Engineer: The target is a Gcp-like domain-containing protein from Verrucomicrobiota, with this sequence: MSAPQSQSGPAPVLQPLSLDALLDAHQVLLVIDAASVRVQTGLLSRRGGARWETGDAEAGAAIFAGVEKLLARARQRLDDVEAFVFCDGPGSVLGIRTAAVAIRSWNVLRPRPVYSYCSLELVARALARTENARDFAVIADARRDTWHRVAVDASGNISPLQRVPANELGDADAATALVMPDYFRHWSPLPGPAKRVRTVPYVLADLLPPLADAPLFAPASEPDAFLHEEPAYKTWTPQIHRRPAARESDK

The starting design is a 92-residue minibinder: MDDLEELLEEFFKDGDPEIANDLKEIFEEFREDFEEEAEEEEEDGDDDGDDDDDYDDDDYDFDEDELEDYEEDFESFEKEFVEYFKSTFKSR

In silico complex, binder last:
């Protein structure tokens, strides 16, 4: 009798894994982060350690050039990669989609597990651990006068990723410091006084080692650049009534 | 895009139709997402203003520089993937 009933456990089914757990399960990981203007690719293994490449070209070219360099230096082939890891955002939509399409395309040729992580959670956890920082929020411009945000409260609890209006950032909590990852594009003015926004380096080679045991990586068994990312970006749906009349389907 | 379509036809003709179909779907979805976002930006995004009632939470509002980046990245990605796929397919 097949087991037709997944127990549809809600959130607990998606227990995130640590980098240590991924490296224990997979001999070679390929990491692709195209959320920032500086595309980062990494080849990670227990035996070979971590190798990273950074590129400033368009995401497609930067991903392939980085992966080619990593594999050549390690004397490995893409077939030796046992799992993919990618940033599903926030960040460059084009870059993130390109990374997801690359992984999906490679997985058509040879299926492998895929894991994803949130850029802002990564920074939040790194600062909370390496600086013992509290009472801050990591933000990224989400356009249309909104920002993505992950907050760390006074107790060190890390919030889910949210998308909030810009006018709720600067005054939400006068004690909350704002942090931005470096080389993330933004189109809006920084919220509040510029001195209240701290830019931190977004360099995976530096951010990941202190977080080797942190539960950062969610399985992405069906990697899709847009489906997995969209729920994380949509914490607001307040104004559906303002949209329906705009379609002018009265043609 | 001609190169990708020719590669997929060759792959399909030679007996790997599931691989060719899966790749075709992935690239068609990627192209369609790109084209839809570019067209929506031209039709309704330029007067977004900062009105809090504008409600396209699903829509990414790309400016002109980002649309050019999309076109370059799509072309660059397709070119790199075609070369990678040719190399991998022929070396098996």

Where does it sit?

Analyst: All the structures and outcomes here are computed predictions, with no experimental check. The binder's second and third helices lie against a largely helical patch of the target. Its nonpolar part includes F64, L94, V101, W106, V108 and L109, and it is bordered by charged residues such as E58, R97, R104 and R185.

Engineer: The first candidate makes the replacement F27M in the binder's second helix. What happens?

Analyst: Predicted affinity is essentially unchanged. F27 only grazes the target's S105, and methionine grazes V101 instead. Neither is engaged enough, it seems, for the difference to matter. The starting design remains the incumbent.

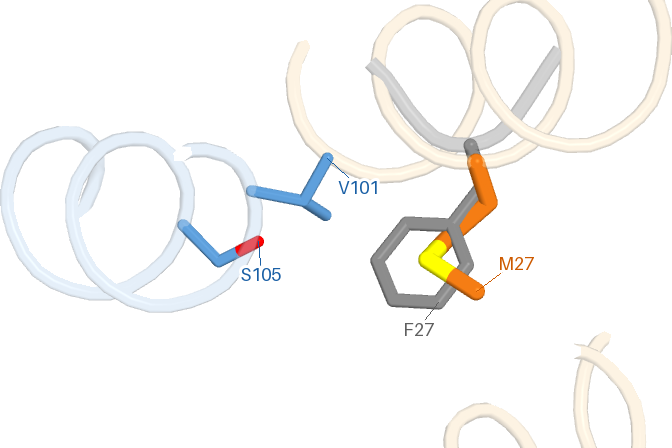
Close-up of F27M with target V101 and S105, showing the old side chain in gray, the new one in orange and target residues in blue. Each close-up shows one of several predicted models, with close polar atoms joined by dashes; the text follows the consensus of the predictions, so the two can differ.

Engineer: And F27L together with the loop replacement D59L?

Analyst: No real change in affinity is expected, so neither is kept. Leucine 27 brushes the target's V101, as methionine does. D59 has no lasting contact, and its replacement just reaches the target's L227. Such glancing contacts probably bury little surface.

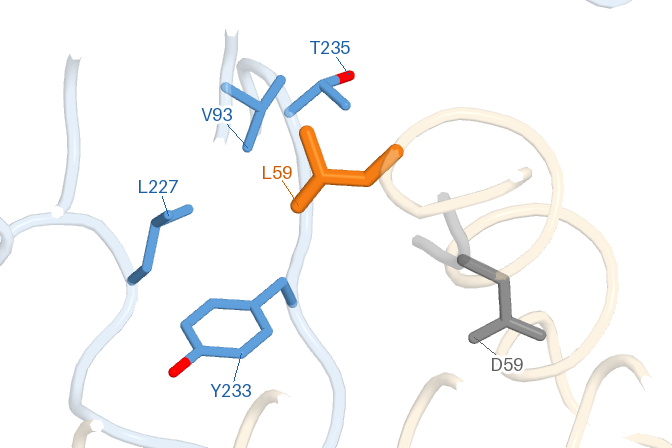
D59L, with the old binder overlaid on the new pose, near target V93, L227, Y233 and T235.

Engineer: What about D53W, also in the loop?

Analyst: The predicted effect is neutral, and the incumbent stays. D53 lies against the target's R242 and forms a salt bridge with it, whereas tryptophan finds no stable partner. That loop salt bridge appears dispensable.

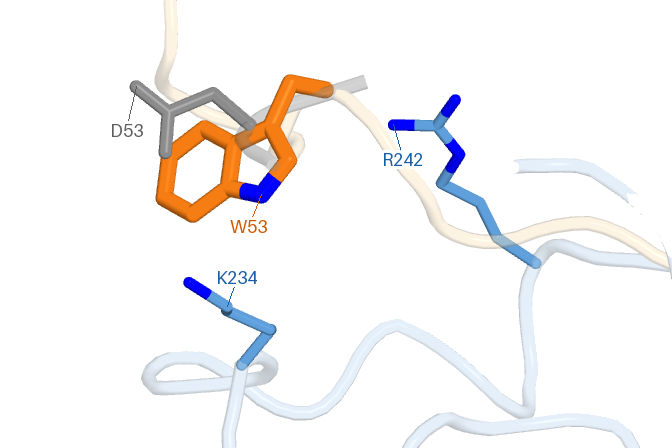
D53W beside target K234 and R242.

Engineer: How does D56K with E66S fare?

Analyst: It is predicted to bind about as well as the incumbent, and is set aside. Loop position 56 makes no consistent contact with either charge. In the third helix, E66 rests on the target's W187, and the shorter serine gives that up at little apparent cost.

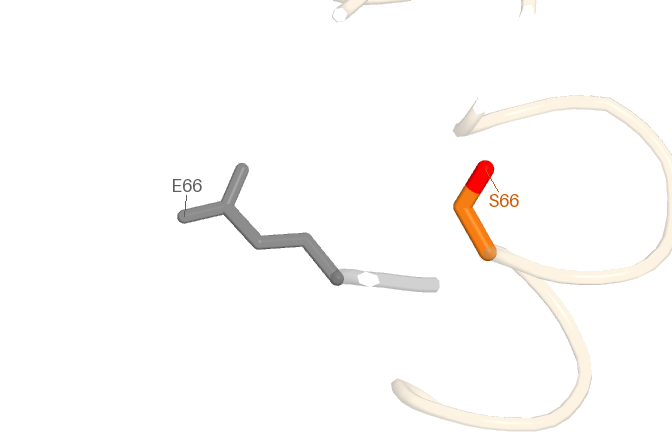
E66S, with the old binder overlaid on the new pose and no target residue close enough to draw.

Engineer: And D56H with E66M, at the same positions?

Analyst: Expected affinity stays level, so these are dropped too. Histidine 56 gains no partner, and methionine 66 only skims the target's R185 and W187. The binder shifts, and its E40 pairs with the target's R144, without a net benefit.

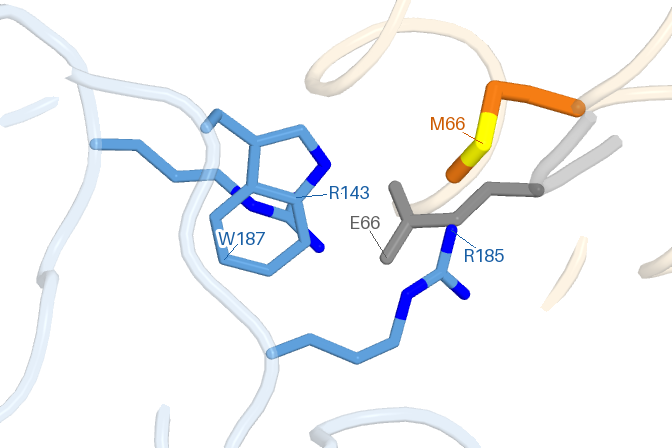
E66M near target R143, R185 and W187.

Engineer: What does D73N do, in the third helix?

Analyst: It is expected to enhance affinity, and this candidate becomes the incumbent. D73 lies against the target's E58 and A59 and hydrogen-bonds to the A59 backbone. Asparagine keeps that bond, adds hydrogen bonds to the G60 backbone and T98, and reaches L94. The likely reason is that its amide can donate hydrogen bonds as well as accept them, and puts no negative charge beside E58. The binder's S76 now hydrogen-bonds to E58 too.

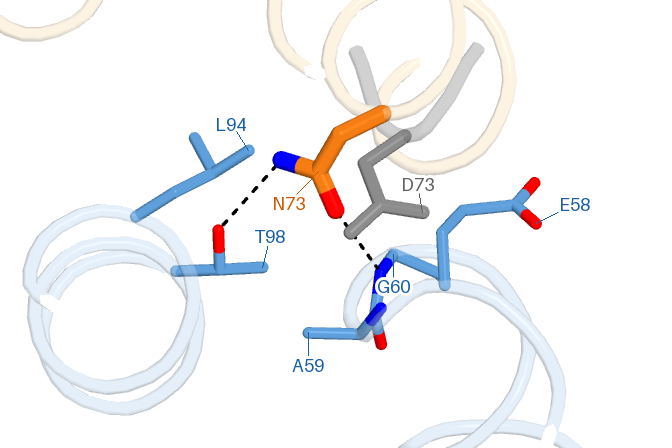
D73N among target E58, A59, G60, L94 and T98.

Engineer: Suppose D44A, in the second helix, is combined with N73D.

Analyst: The predicted effect is negative, so the incumbent keeps D44 and N73. Alanine loses the salt bridges that D44 makes with the target's R144 and R243. Aspartate 73 loses the hydrogen bonds to A59, G60 and T98 and brings a like charge close to E58. That fits the result for D73N alone, though D44A may share the blame.

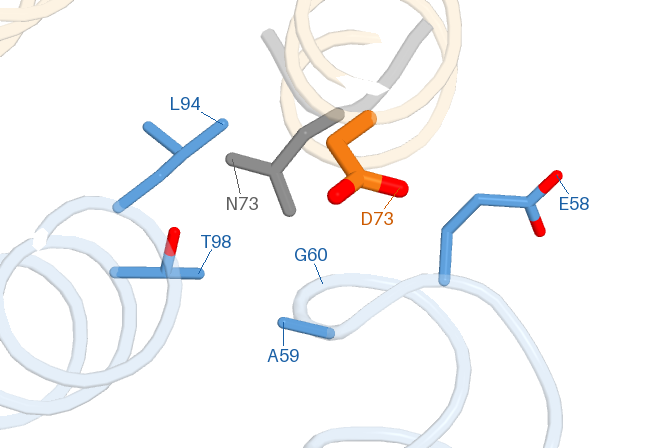
N73D with target E58, A59, G60, L94 and T98.

Engineer: What comes of E66K and Y84N, both in the third helix?

Analyst: Together they are expected to reduce affinity, and are not carried forward. Y84 sits against the target's L78, W106 and L109, while the small, polar asparagine contacts only F64. Lysine 66 loses a faint contact with W187. Since position 66 tolerates serine and methionine, the missing ring is the likelier cause, but a positive charge near the target's arginines could also hurt.

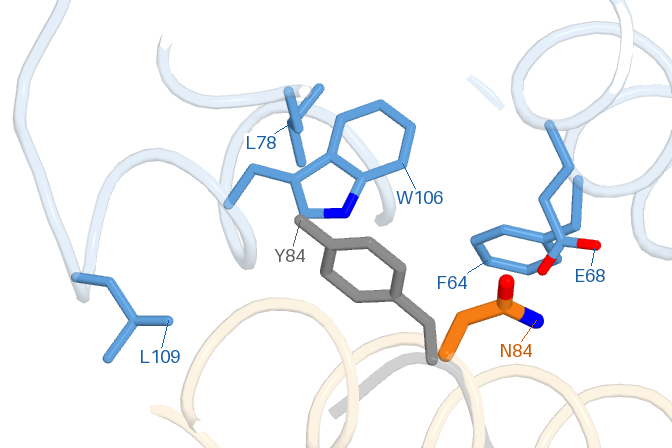
Y84N with target F64, E68, L78, W106 and L109.

Engineer: How about D33E and E37I in the second helix, plus F81L in the third?

Analyst: The prediction shows no clear change, and the incumbent stands. Isoleucine cannot keep E37's salt bridge to the target's R97, but glutamate 33 forms one, leaving D33's contact with F226 behind. One acid may be substituting for the other. Leucine 81 still meets the target's S105 but loses F64.

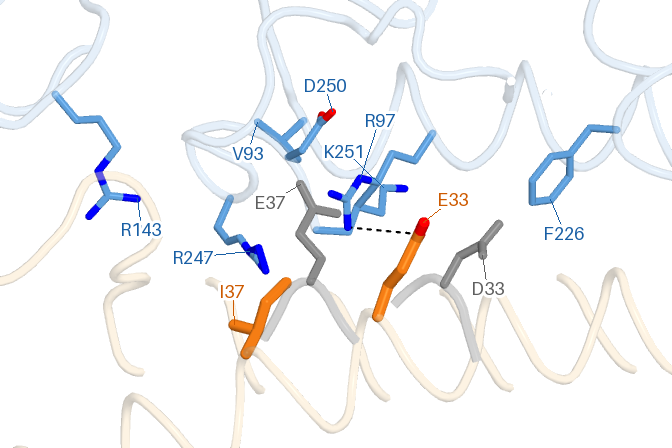
D33E and E37I with target V93, R97, R143, F226, R247, D250 and K251.

Engineer: And D33E paired with E66F?

Analyst: Affinity is expected to hold steady, and neither is adopted. With E37 present, residue 33 trades the target's F226 for a hydrogen bond to R97 involving the backbone. Phenylalanine 66 finds no lasting contact, although the binder's F62 now meets W187.

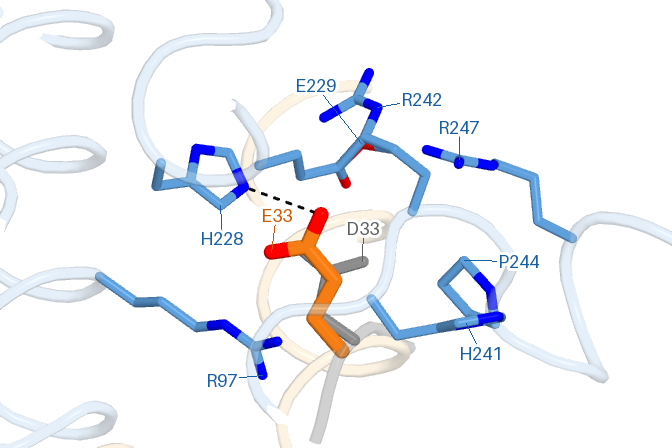
D33E near target R97, H228, E229, H241, R242, P244 and R247.

Engineer: What is the result of E37D, E72R and K90A?

Analyst: The predicted effect is positive, and all three enter the incumbent. Aspartate 37 preserves the salt bridge with the target's R97. In the third helix, E72 sits close to the like-charged E58 of the target, whereas arginine lies against it. Position 90 has no steady contact before or after. Relief of repulsion at 72 is a plausible explanation, but no candidate isolates it.

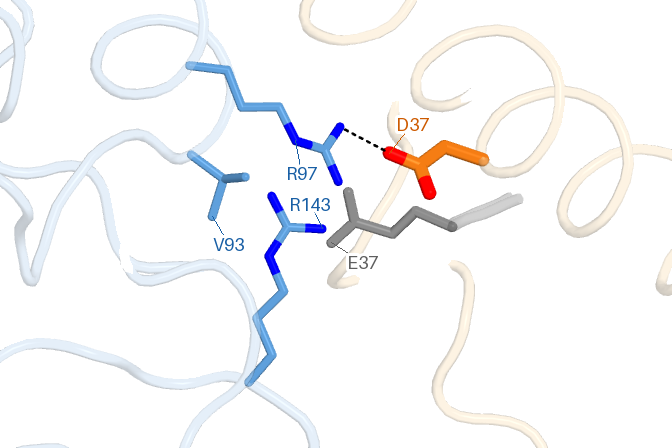
E37D with target V93, R97 and R143.

Engineer: Then D53L in the loop, with Y70W and F77Y in the third helix?

Analyst: Predicted affinity hardly moves, leaving the incumbent in place. Position 53, by now without a partner, brushes the target's R144 as leucine. Tryptophan 70 rests on L94 just as tyrosine does. F77 is surrounded by the target's G60, F64, T98, V101 and A102, and tyrosine exchanges the G60 and T98 contacts for a hydrogen bond to S105. That may be an even trade.

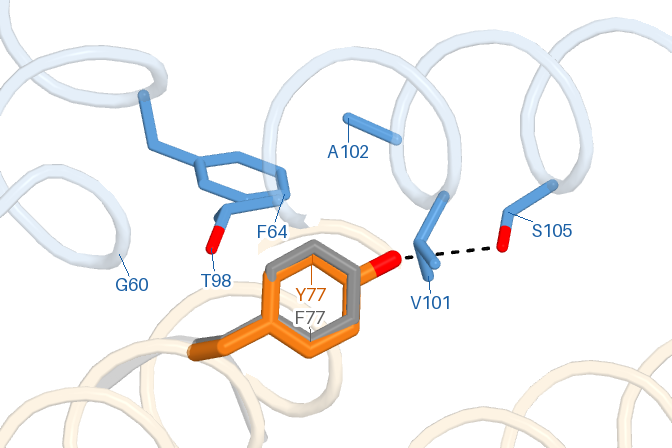
F77Y among target G60, F64, T98, V101, A102 and S105.

Engineer: What about S76L and E80S, a turn apart in the third helix?

Analyst: This pair is expected to enhance affinity and gives the new incumbent. Leucine gives up S76's hydrogen bond to the target's E58 but covers the same E58, G60 and A61 with a larger, nonpolar side chain. Serine 80 keeps the contact with F64 and adds a hydrogen bond to the G60 backbone. Better burial and one less acid in this region could both help, and their shares cannot be separated. The shifted pose also brings the binder's D69 near E58.

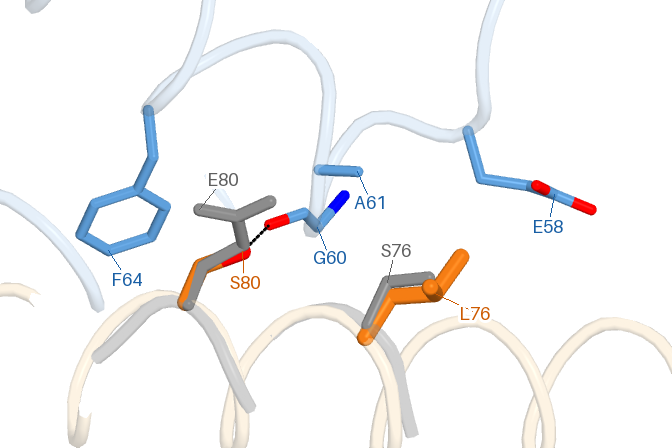
S76L and E80S with target E58, G60, A61 and F64.

Engineer: And D69E with Y84F, in the same helix?

Analyst: The effect on predicted affinity is positive, so both are kept. D69 is close to the target's acidic E58, while the longer glutamate lies on L94 and forms a salt bridge with R185. Phenylalanine retains Y84's contacts with the target's L78 and W106 and adds F64, V67 and E68. Losing the hydroxyl may let the ring settle into this mostly nonpolar pocket, though either replacement could account for the gain.

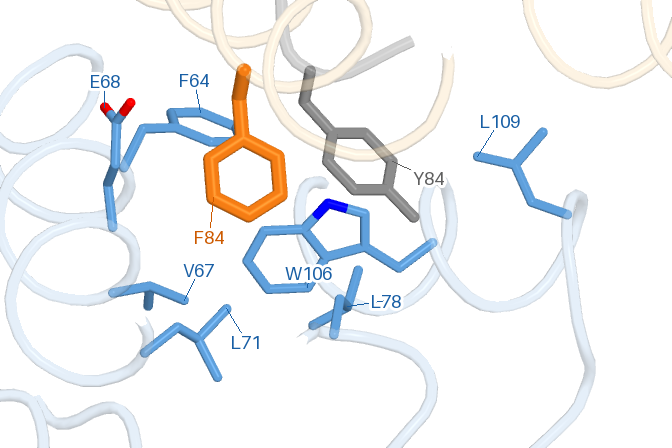
Y84F with target F64, V67, E68, L71, L78, W106 and L109.

Engineer: Which design is best overall?

Analyst: That last candidate, which carries E37D, D69E, E72R, D73N, S76L, E80S, Y84F and K90A. It is predicted to bind far better than the start, with a confidently modelled interface. Its sequence is: MDDLEELLEEFFKDGDPEIANDLKEIFEEFREDFEEDAEEEEEDGDDDGDDDDDYDDDDYDFDEDELEEYERNFELFEKSFVEFFKSTFASR

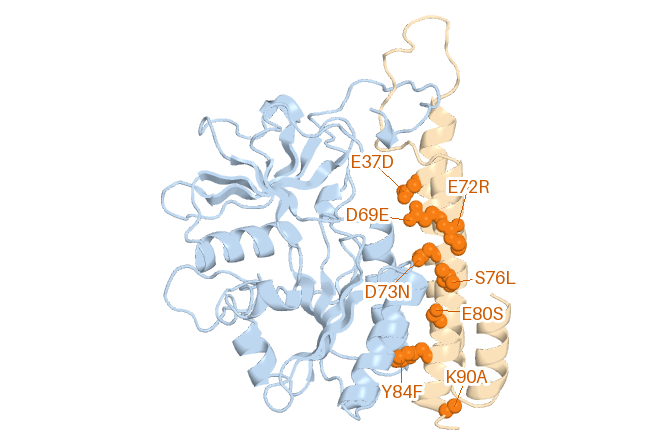
The final complex, with the target in pale blue, the binder in pale orange and side chains that differ from the start as orange spheres.

Engineer: So what does this target want from a binder?

Analyst: The predictions favor a nonpolar face on the third helix, with an aromatic ring at 77 against the target's F64 and V101, and phenylalanine at 84 between F64, L78 and W106. The binder's F81 and F85 extend that face, and I19, L23, I26 and F30 add packing from the second helix, although those second-helix residues and F85 are never varied.

Near the target's E58 and G60, the clearest preference is for asparagine at 73, the only gain traced to a single replacement. Arginine at 72, leucine at 76 and serine at 80 are favored as parts of combinations. Acids belong opposite the target's arginines, with 29 facing R104, 37 facing R97 and 69 facing R185.

The predictions argue against acids crowding E58 and, less directly, against a small polar residue at 84. Extra bulk in the loop or at 66, and the swaps tried at 27, bring no predicted gain.